The target was an ArsR family transcriptional regulator from Gammaproteobacteria.

Target sequence: MAIDKVMSEHQRLSILLALGAMNGYQTNDSMLQSACAAYGHTMSNDRVLSHLAWLKEQGLVSLESNGAYTMATLSGRGQDVSNGMATCPGVKKPRAK

Starting antibody Fv, with heavy (HC) and light (LC) chains each numbered sequentially: VH: QVQLQESGPGLVKPSETLSLTCTVSGFSVSKGNWHWVRQAPGKGLEWLGVILPGGFTFYNTPFTSRLTISVDTSKNQFSLKLSSVTAADTAVYYCARQDGNYLAHWGQGTLVTVSS VL: EIVLTQSPDFQSVTPKEKVTITCRASQSVSNFLHWYQQKPDQSPKLLIKHASTLESGIPSRFSGSGSGTDFTLTINSLEAEDAATYYCQQGDKFPFTFGQGTKLEIK

Co-folded model of the target and the binder:
């Protein structure tokens, strides 16, 4: 649905922005869920994990999982997309700040 | 290396607003997650809230109606305002930067006394 | 909110002895449990991150273990300078929460 596509694009951007604010550009899925909620994007943990898998397939993050949690790390291209220096279909274009 | 320093009045009257500033050196305040933590005399650490890039905040539940955290990028500072204070708000207030999901960089803390 | 309960609240210990402090979380925090040391009139100092990773510059007599809900800070061969209050903190999600603290004193 078009609404789900637009919502997913915003949610993915918020994940990239949350990673970009971390020292070392990485954190776990549960922390991303909390940080995205602060951005106004409340999601289930399963939704966060689904977006992380999608973002990995685009080369915007890397993931390490151990069954208890998933650690995500922002890639250089992921940072460029989050800042508007690059674009990725399926990720919301960030606003100028 | 990032450094943080709290500043503000050490004495605040009941019912007024407590206002503190944290000056950040060695890193852009617009690019990190910045926290306030307090500690009442003889008590434990209490997490107050965080501000994220873009000015988005998450406040601990008891403080959602009274707490405001904001950023001043021109001064490379972030600030705390706590309204309607009582003696229960007497504490040492710390600013800190989030490193991953822990706090490795802390200010020295500043004591604020709420005196009736 | 994730509640962290430390044990004991306070302990008086003899130098050179082994000290164990526990932290129990009300729900799993995976390994996102961190330990801080706070000496009187000082800021908290990070000792151990991610349950068991020693922060740079921290003496090797400090160690941490655990995952999920049950965590332990161990001081092997206590030194006089280790007299302080110790806090656990979960960083799995906001709000960050701290244990109530464990005060260690020298006998």
């Amino acid at each position: 649905m078009a609404i789900d596509k637009v919502m997913s694009e915003h949610q993915r951007l918020s994940i990239l922005l949350a990673l970009g604010a971390m020292n070392g550009y990485q954190t776990n899925d549960s922390m991303l869920q909390s940080a995205c909620a602060a951005y106004g994007h409340t999601m289930s943990n399963d939704r966060v994990l689904s977006h992380l898998a999608w973002l990995k397939e685009q080369g915007l993050v890397s993931l390490e999982s151990n069954g208890a949690y998933t650690m995500a790390t922002l890639s250089g291209r992921g940072q460029d997309v989050s800042n508007g220096m690059a674009t990725c279909p399926g990720v919301k274009k960030p606003r100028a700040k | 290396q990032v450094q943080l320093q709290e500043s503000g009045p050490g004495l605040v009257k009941p019912s007024e607003t407590l206002s503190l500033t944290c000056t950040v050196s060695g890193f852009s305040v617009s690019k990190g997650n910045w926290h306030w933590v307090r500690q009442a005399p003889g008590k434990g650490l209490e997490w107050l809230g965080v501000i994220l890039p873009g000015g988005f905040t998450f406040y601990n539940t008891p403080f959602t109606s009274r707490l405001t955290i904001s950023v001043d990028t021109s001064k490379n500072q972030f600030s705390l305002k706590l309204s309607s204070v009582t003696a229960a708000d007497t504490a040492v207030y710390y600013c800190a930067r989030q490193d991953g999901n822990y706090l490795a960089h802390w200010g020295q803390g500043t004591l604020v006394t709420v005196s009736s | 909110e994730i509640v962290l309960t430390q044990s004991p609240d306070f302990q008086s210990v003899t130098p050179k002895e082994k000290v164990t402090i526990t932290c129990r979380a009300s729900q799993s925090v995976s390994n996102f449990l961190h330990w801080y040391q706070q000496k009187p009139d000082q800021s908290p100092k990070l000792l151990i991150k991610h349950a068991s990773t020693l922060e740079s510059g921290i003496p090797s007599r400090f160690s941490g273990s655990g995952s999920g809900t049950d965590f332990t800070l161990t001081i092997n061969s206590l030194e006089a300078e280790d007299a302080a209050t110790y806090y656990c903190q979960q960083g799995d999600k906001f709000p960050f929460t701290f244990g109530q603290g464990t005060k260690l004193e020298i006998k």

All structures and binding changes were predicted computationally, and none was confirmed by measurement.

## Round 1

LC F32N replaced a CDR-L1 ring that lay against target Asn28, Tyr69 and Met71. In silico, it sharply lowered affinity. No reliable pose emerged, suggesting that the starting interface depended on the ring's packing.

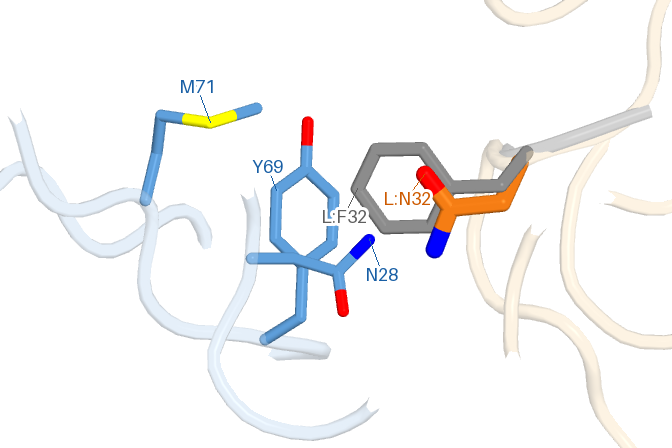
LC F32N near target Asn28, Tyr69 and Met71, with the old side chain gray, the new one orange and target residues blue. These views use one predicted model apiece and draw its polar contacts as dashes; a bond that most other predictions lack is treated as absent in the text.

## Round 2

HC R97Y/LC S30L changed a CDR-H3 arginine touching target Asn23 and a CDR-L1 serine touching target Tyr69. The model suggested far lower affinity than before. The complex could not be placed confidently, and neither substitution could be blamed individually.

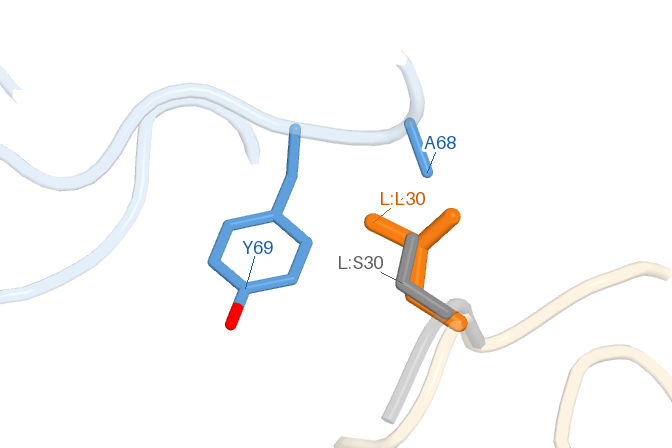
LC S30L beside target Ala68 and Tyr69.

## Round 3

LC D92T altered a CDR-L3 aspartate that hydrogen-bonded to target Asn28 and Ser30, with backbone bonds to target Ser30 and Met31. Predicted binding trailed that of the current lead, still the starting design. The pose was uncertain, but a beta-branched side chain may have suited this network poorly.

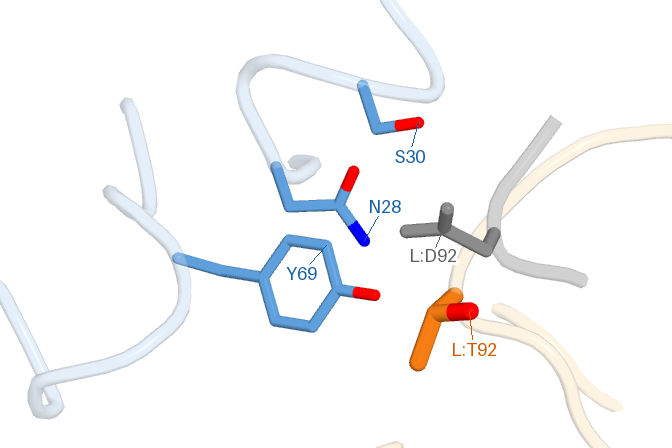
LC D92T with target Asn28, Ser30 and Tyr69.

## Round 4

LC F32L/F96L replaced the ring on target Asn28, Tyr69 and Met71 and a CDR-L3 ring on target Met31. Computed affinity fell steeply as a result. No dependable pose remained, so hydrophobicity alone apparently did not suffice at one or both positions.

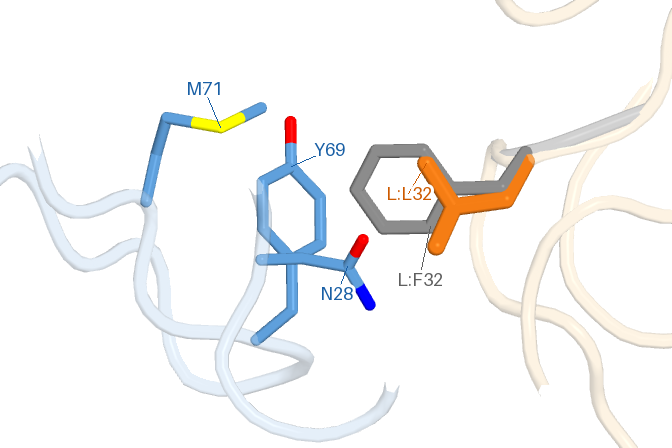
LC F32L, overlaid on the earlier pose, with target Asn28, Tyr69 and Met71.

## Round 5

LC G91Y added a large ring where a CDR-L3 glycine had grazed target Asn28 and Met31. According to the structural model, binding decreased greatly. No convincing complex formed, perhaps because tyrosine lacked room or distorted the loop.

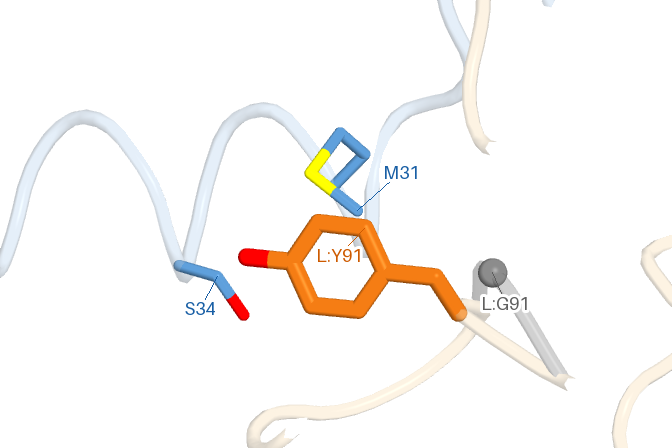
LC G91Y, overlaid on the earlier pose, with target Met31 and Ser34.

## Round 6

LC F32H offered target Asn28, Tyr69 and Met71 a smaller, more polar ring than phenylalanine. In silico, affinity dropped heavily. The pose was unresolved, and aromatic character alone seemed insufficient in the starting design.

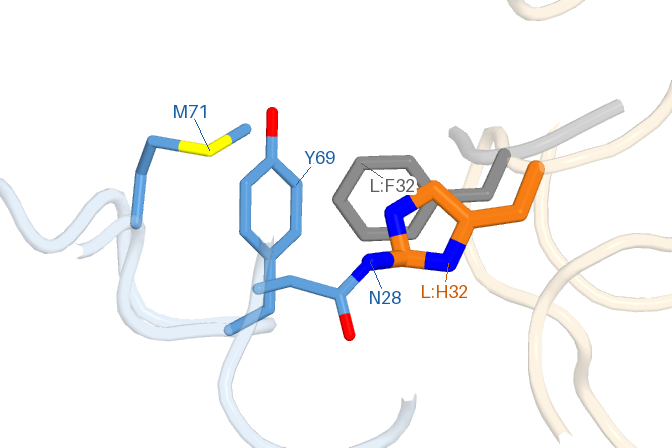
LC F32H facing target Asn28, Tyr69 and Met71.

## Round 7

LC D92N neutralized the aspartate bonded to target Asn28, Ser30 and Met31. The model suggested higher affinity than before, and the variant became the current lead.

LC Asn92 kept only the backbone bonds to target Ser30 and Met31. Elsewhere, HC Asn33 gained a backbone bond to target Ala21, while HC Arg97 and Gln98 gained hydrogen bonds to target Asn23. Removing the charge while preserving shape may have let the Fv settle differently.

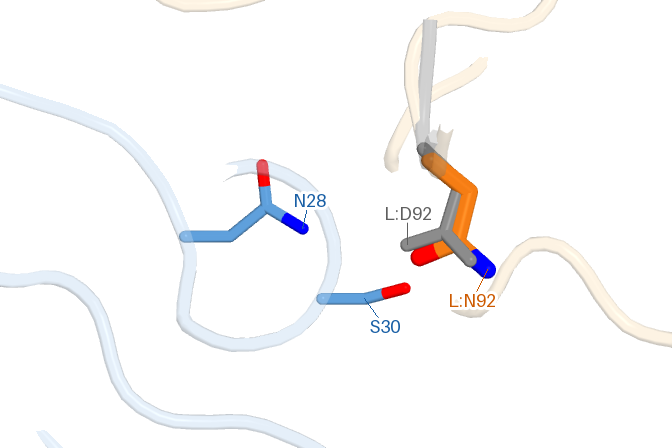
LC D92N beside target Asn28 and Ser30.

## Round 8

HC N33L/F56Y changed the CDR-H1 asparagine backbone-bonded to target Ala21 and a CDR-H2 ring resting on target Ala38 and Tyr39. Predicted binding surpassed that of the current lead, and both substitutions were carried forward.

HC Leu33 packed against target Ala21 and Met22, a plausible nonpolar match. HC Tyr56 stayed on target Tyr39 and hydrogen-bonded to target Lys97. HC Leu52 reached target Ala38 and HC Asn101 bonded to target Thr27, while HC Arg97 and Gln98 lost their bonds to target Asn23. This round alone could not apportion the gain.

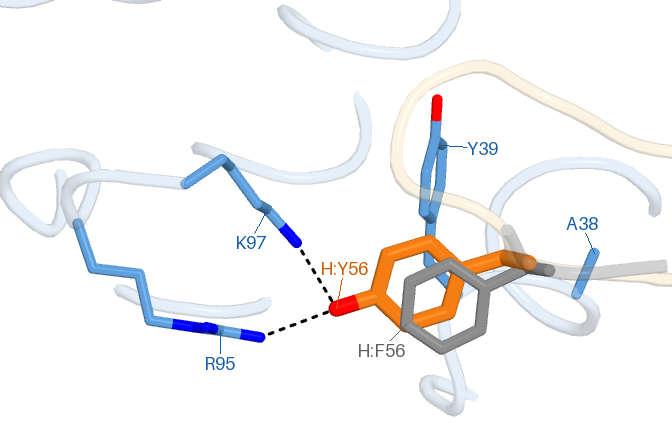
HC F56Y among target Ala38, Tyr39, Arg95 and Lys97.

## Round 9

HC F58I/D99E replaced a CDR-H2 ring on target Ala38 and lengthened a CDR-H3 aspartate that packed and hydrogen-bonded with target Asn23. Modelled affinity decreased as a result. HC Ile58 still met target Ala38, but HC Glu99 only brushed target Asn23, and HC Leu52 lost its packing on target Ala35 and Ala38. Either substitution could have loosened the fit.

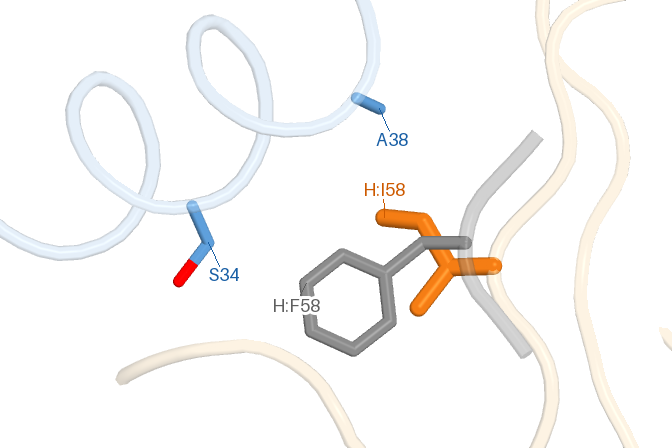
HC F58I near target Ser34 and Ala38.

## Round 10

LC F32S removed the ring now lying on target Asn28 and Tyr69. According to the structural model, binding was essentially unaffected, and the current lead stayed.

LC Ser32 hydrogen-bonded to target Asn28. HC Asn101 lost its bonds to target Thr27 and Asn28, but HC Arg97 engaged target Ala21 and Asn23, and HC Gln98 bonded to the latter. The revised interface may have depended less on the ring than the starting one had.

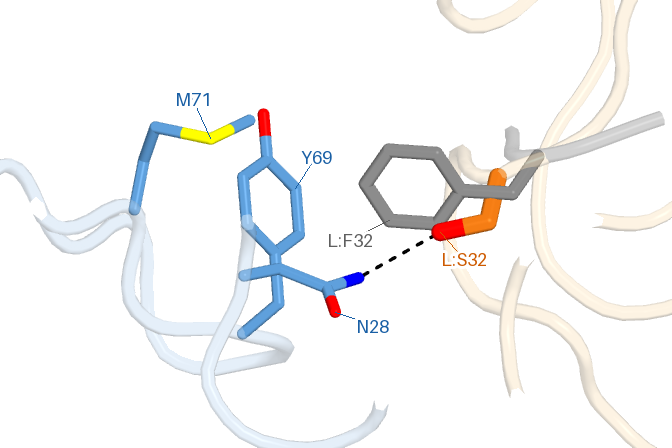
LC F32S with target Asn28, Tyr69 and Met71.

## Round 11

LC F32Y added a hydroxyl to the same ring against target Asn28 and Tyr69. In silico, it lowered affinity. LC Tyr32 packed only against target Asn28, HC Asn101 lost its bond to that residue, and HC Asp99 lost its packing on target Asn23. The extra bulk possibly shifted the interface.

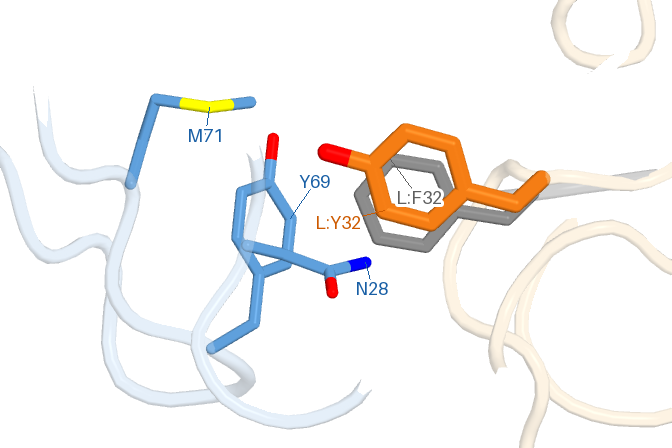
LC F32Y beside target Asn28, Tyr69 and Met71.

## Round 12

LC N31M/F32T changed an asparagine that skimmed target Tyr69 and the neighbouring ring on target Asn28 and Tyr69. The model left affinity about where it was, and the pair was not kept.

LC Met31 covered target Tyr69 and LC Thr32 met target Asn28, apparently sharing the ring's job. HC Tyr56 and Arg97 gained contacts, while HC Asn101 lost its bond to target Thr27.

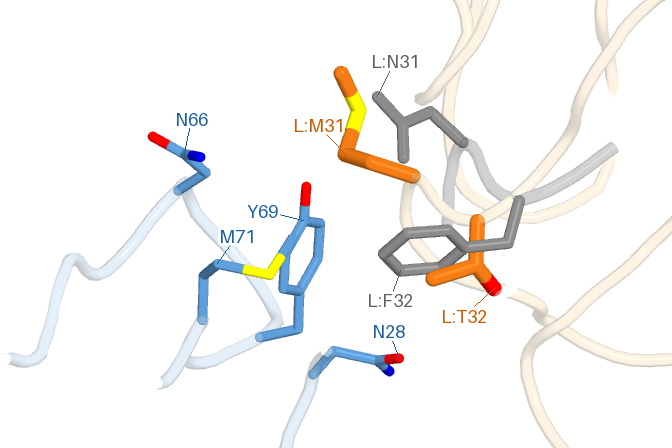
LC N31M/F32T with target Asn28, Asn66, Tyr69 and Met71.

## Round 13

HC L33I/R97L altered the leucine on target Ala21 and Met22 and an arginine that scarcely reached target Asn23. Predicted binding fell far behind that of the current lead. HC Ile33 retained both partners, HC Leu97 made no lasting contact, and HC Asn101 lost its bonds to target Thr27 and Asn28. The arginine may have supported the shape of CDR-H3, though it was never changed alone.

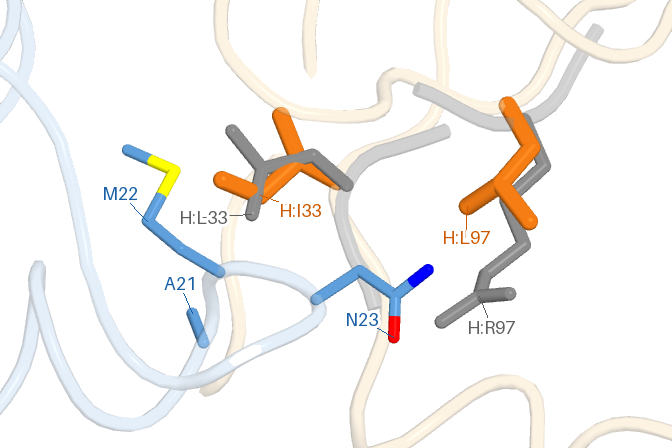
HC L33I/R97L near target Ala21, Met22 and Asn23.

## Round 14

HC P53L replaced a CDR-H2 proline seated on target Ala21. As a result, computed affinity decreased. HC Leu53 made only glancing contact with target Leu17 and Tyr39, suggesting that compact, rigid proline fitted this helical surface better.

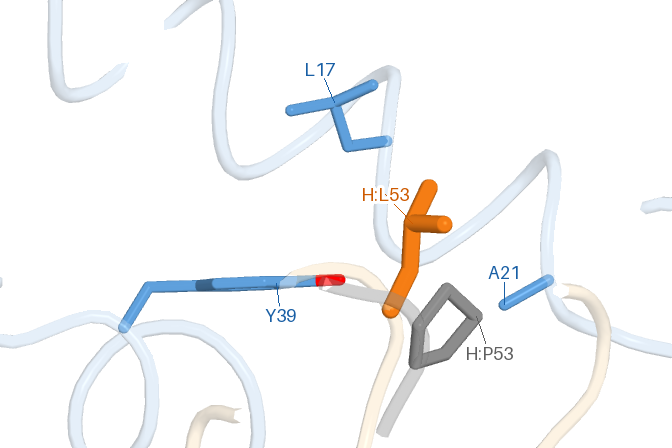
HC P53L with target Leu17, Ala21 and Tyr39.

## Round 15

HC K31L replaced a CDR-H1 lysine in marginal contact with target Ala21. According to the structural model, binding hardly changed, and the substitution was dropped. Leucine remained equally peripheral, which probably explained the tolerance.

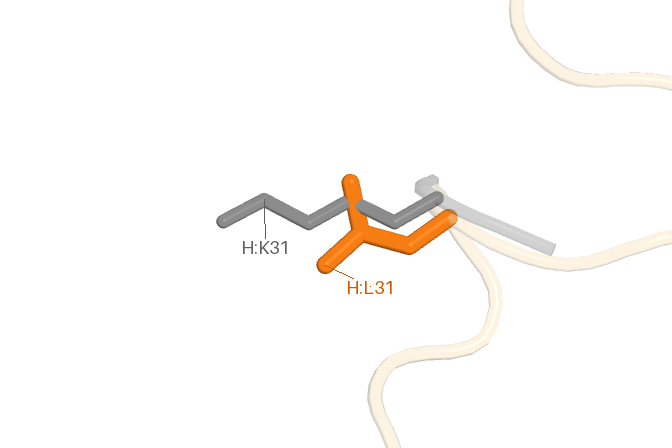
HC K31L, with no target residue close enough to draw.

## Round 16

HC Y56F/LC N92D reverted the tyrosine contacting target Tyr39 and Lys97 and the asparagine backbone-bonded to target Ser30 and Met31. In silico, affinity was about the same, and the current lead was retained.

HC Phe56 lost the bond to target Lys97, while LC Asp92 regained side-chain bonds to target Asn28 and Ser30, so the effects may have cancelled. This variant differed from the start only by HC N33L, implying that the leucine could sustain much of the predicted gain so far.

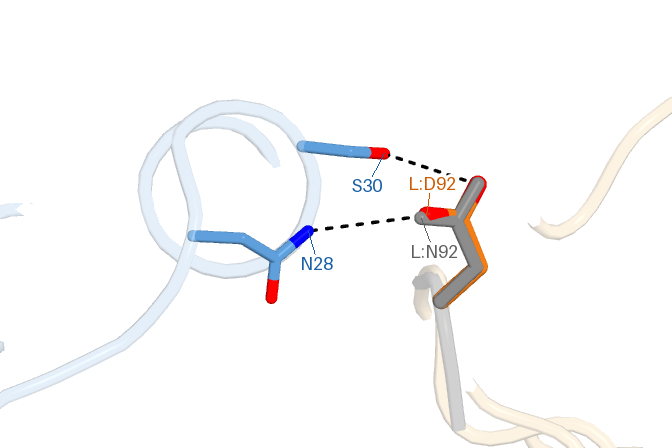
LC N92D beside target Asn28 and Ser30.

## Round 17

HC D99L replaced the aspartate that packed and hydrogen-bonded with target Asn23. The model suggested higher affinity than before, making this the current lead. HC Leu99 kept the packing without the bond. Burying a carboxylate may have cost more than its hydrogen bond returned.

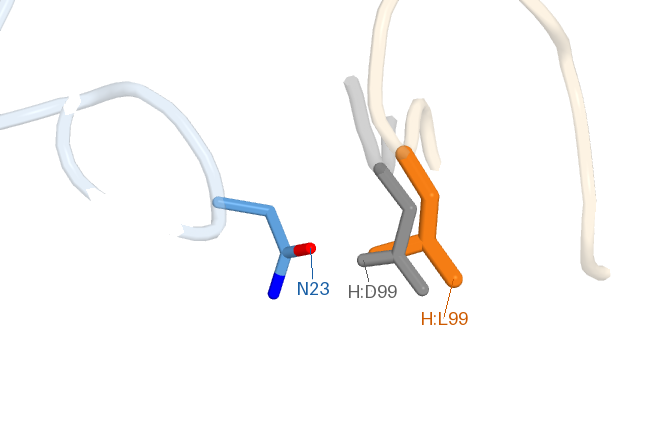
HC D99L against target Asn23.

## Round 18

HC F58N replaced a ring that now only brushed target Ser34, Ala37 and Ala38. Predicted binding trailed far behind that of the current lead. HC Asn58 still grazed target Ser34 and Ala38, so the contacts did not explain a loss this large.

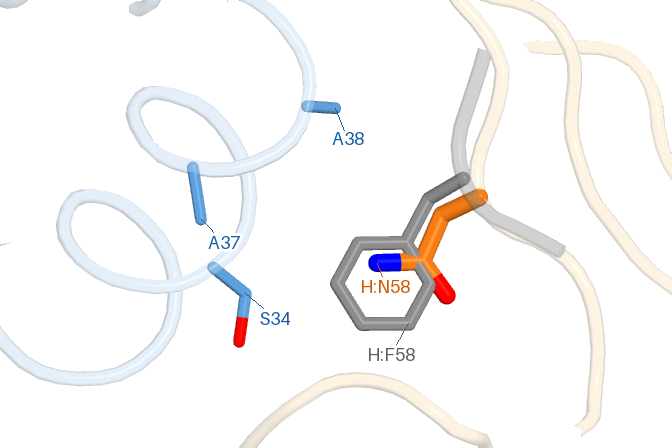
HC F58N near target Ser34, Ala37 and Ala38.

## What the predictions favored

The best design came from round 17 and carried HC N33L/F56Y/D99L and LC D92N. Its predicted binding was far better than that of the start, with a confidently modelled interface.

Final sequence: VH: QVQLQESGPGLVKPSETLSLTCTVSGFSVSKGLWHWVRQAPGKGLEWLGVILPGGYTFYNTPFTSRLTISVDTSKNQFSLKLSSVTAADTAVYYCARQLGNYLAHWGQGTLVTVSS VL: EIVLTQSPDFQSVTPKEKVTITCRASQSVSNFLHWYQQKPDQSPKLLIKHASTLESGIPSRFSGSGSGTDFTLTINSLEAEDAATYYCQQGNKFPFTFGQGTKLEIK

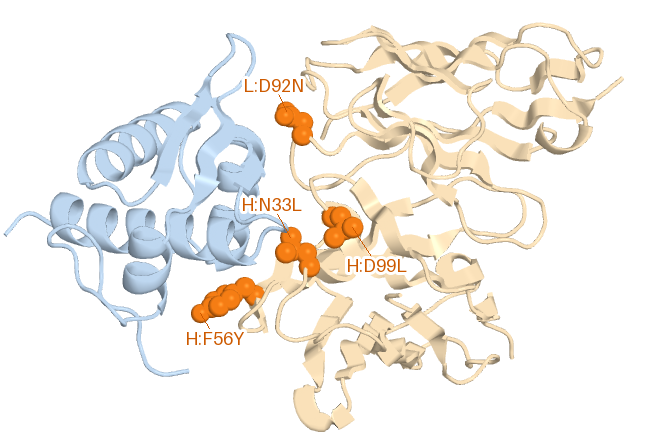
The final complex, with the target pale blue, the binder pale orange and side chains differing from the start as orange spheres.

The predictions favored nonpolar packing along target Ala21 to Asn23, supplied by HC Leu33, Pro53 and Leu99. The target helix from Met31 to Tyr39 was covered by hydrophobic and aromatic side chains: HC Leu52 and Tyr56, and LC Phe94 and Phe96. Target Thr27, Asn28 and Ser30 took polar partners, HC Asn101 and LC Asn92, although aspartate also served at LC 92. In the final model, LC Asn92 made side-chain as well as backbone bonds, and HC Tyr56 no longer bonded to target Lys97.

Against target Asn28 and Tyr69, nothing bettered LC Phe32, though serine, or threonine alongside LC Met31, matched it in an improved background. The predictions argued against tyrosine at LC 32 or 91, threonine at LC 92, leucine at HC 53 and, in the starting design, asparagine or histidine at LC 32. They also favored keeping HC Phe58 and, less certainly, HC Arg97, despite how little either finally touched the target.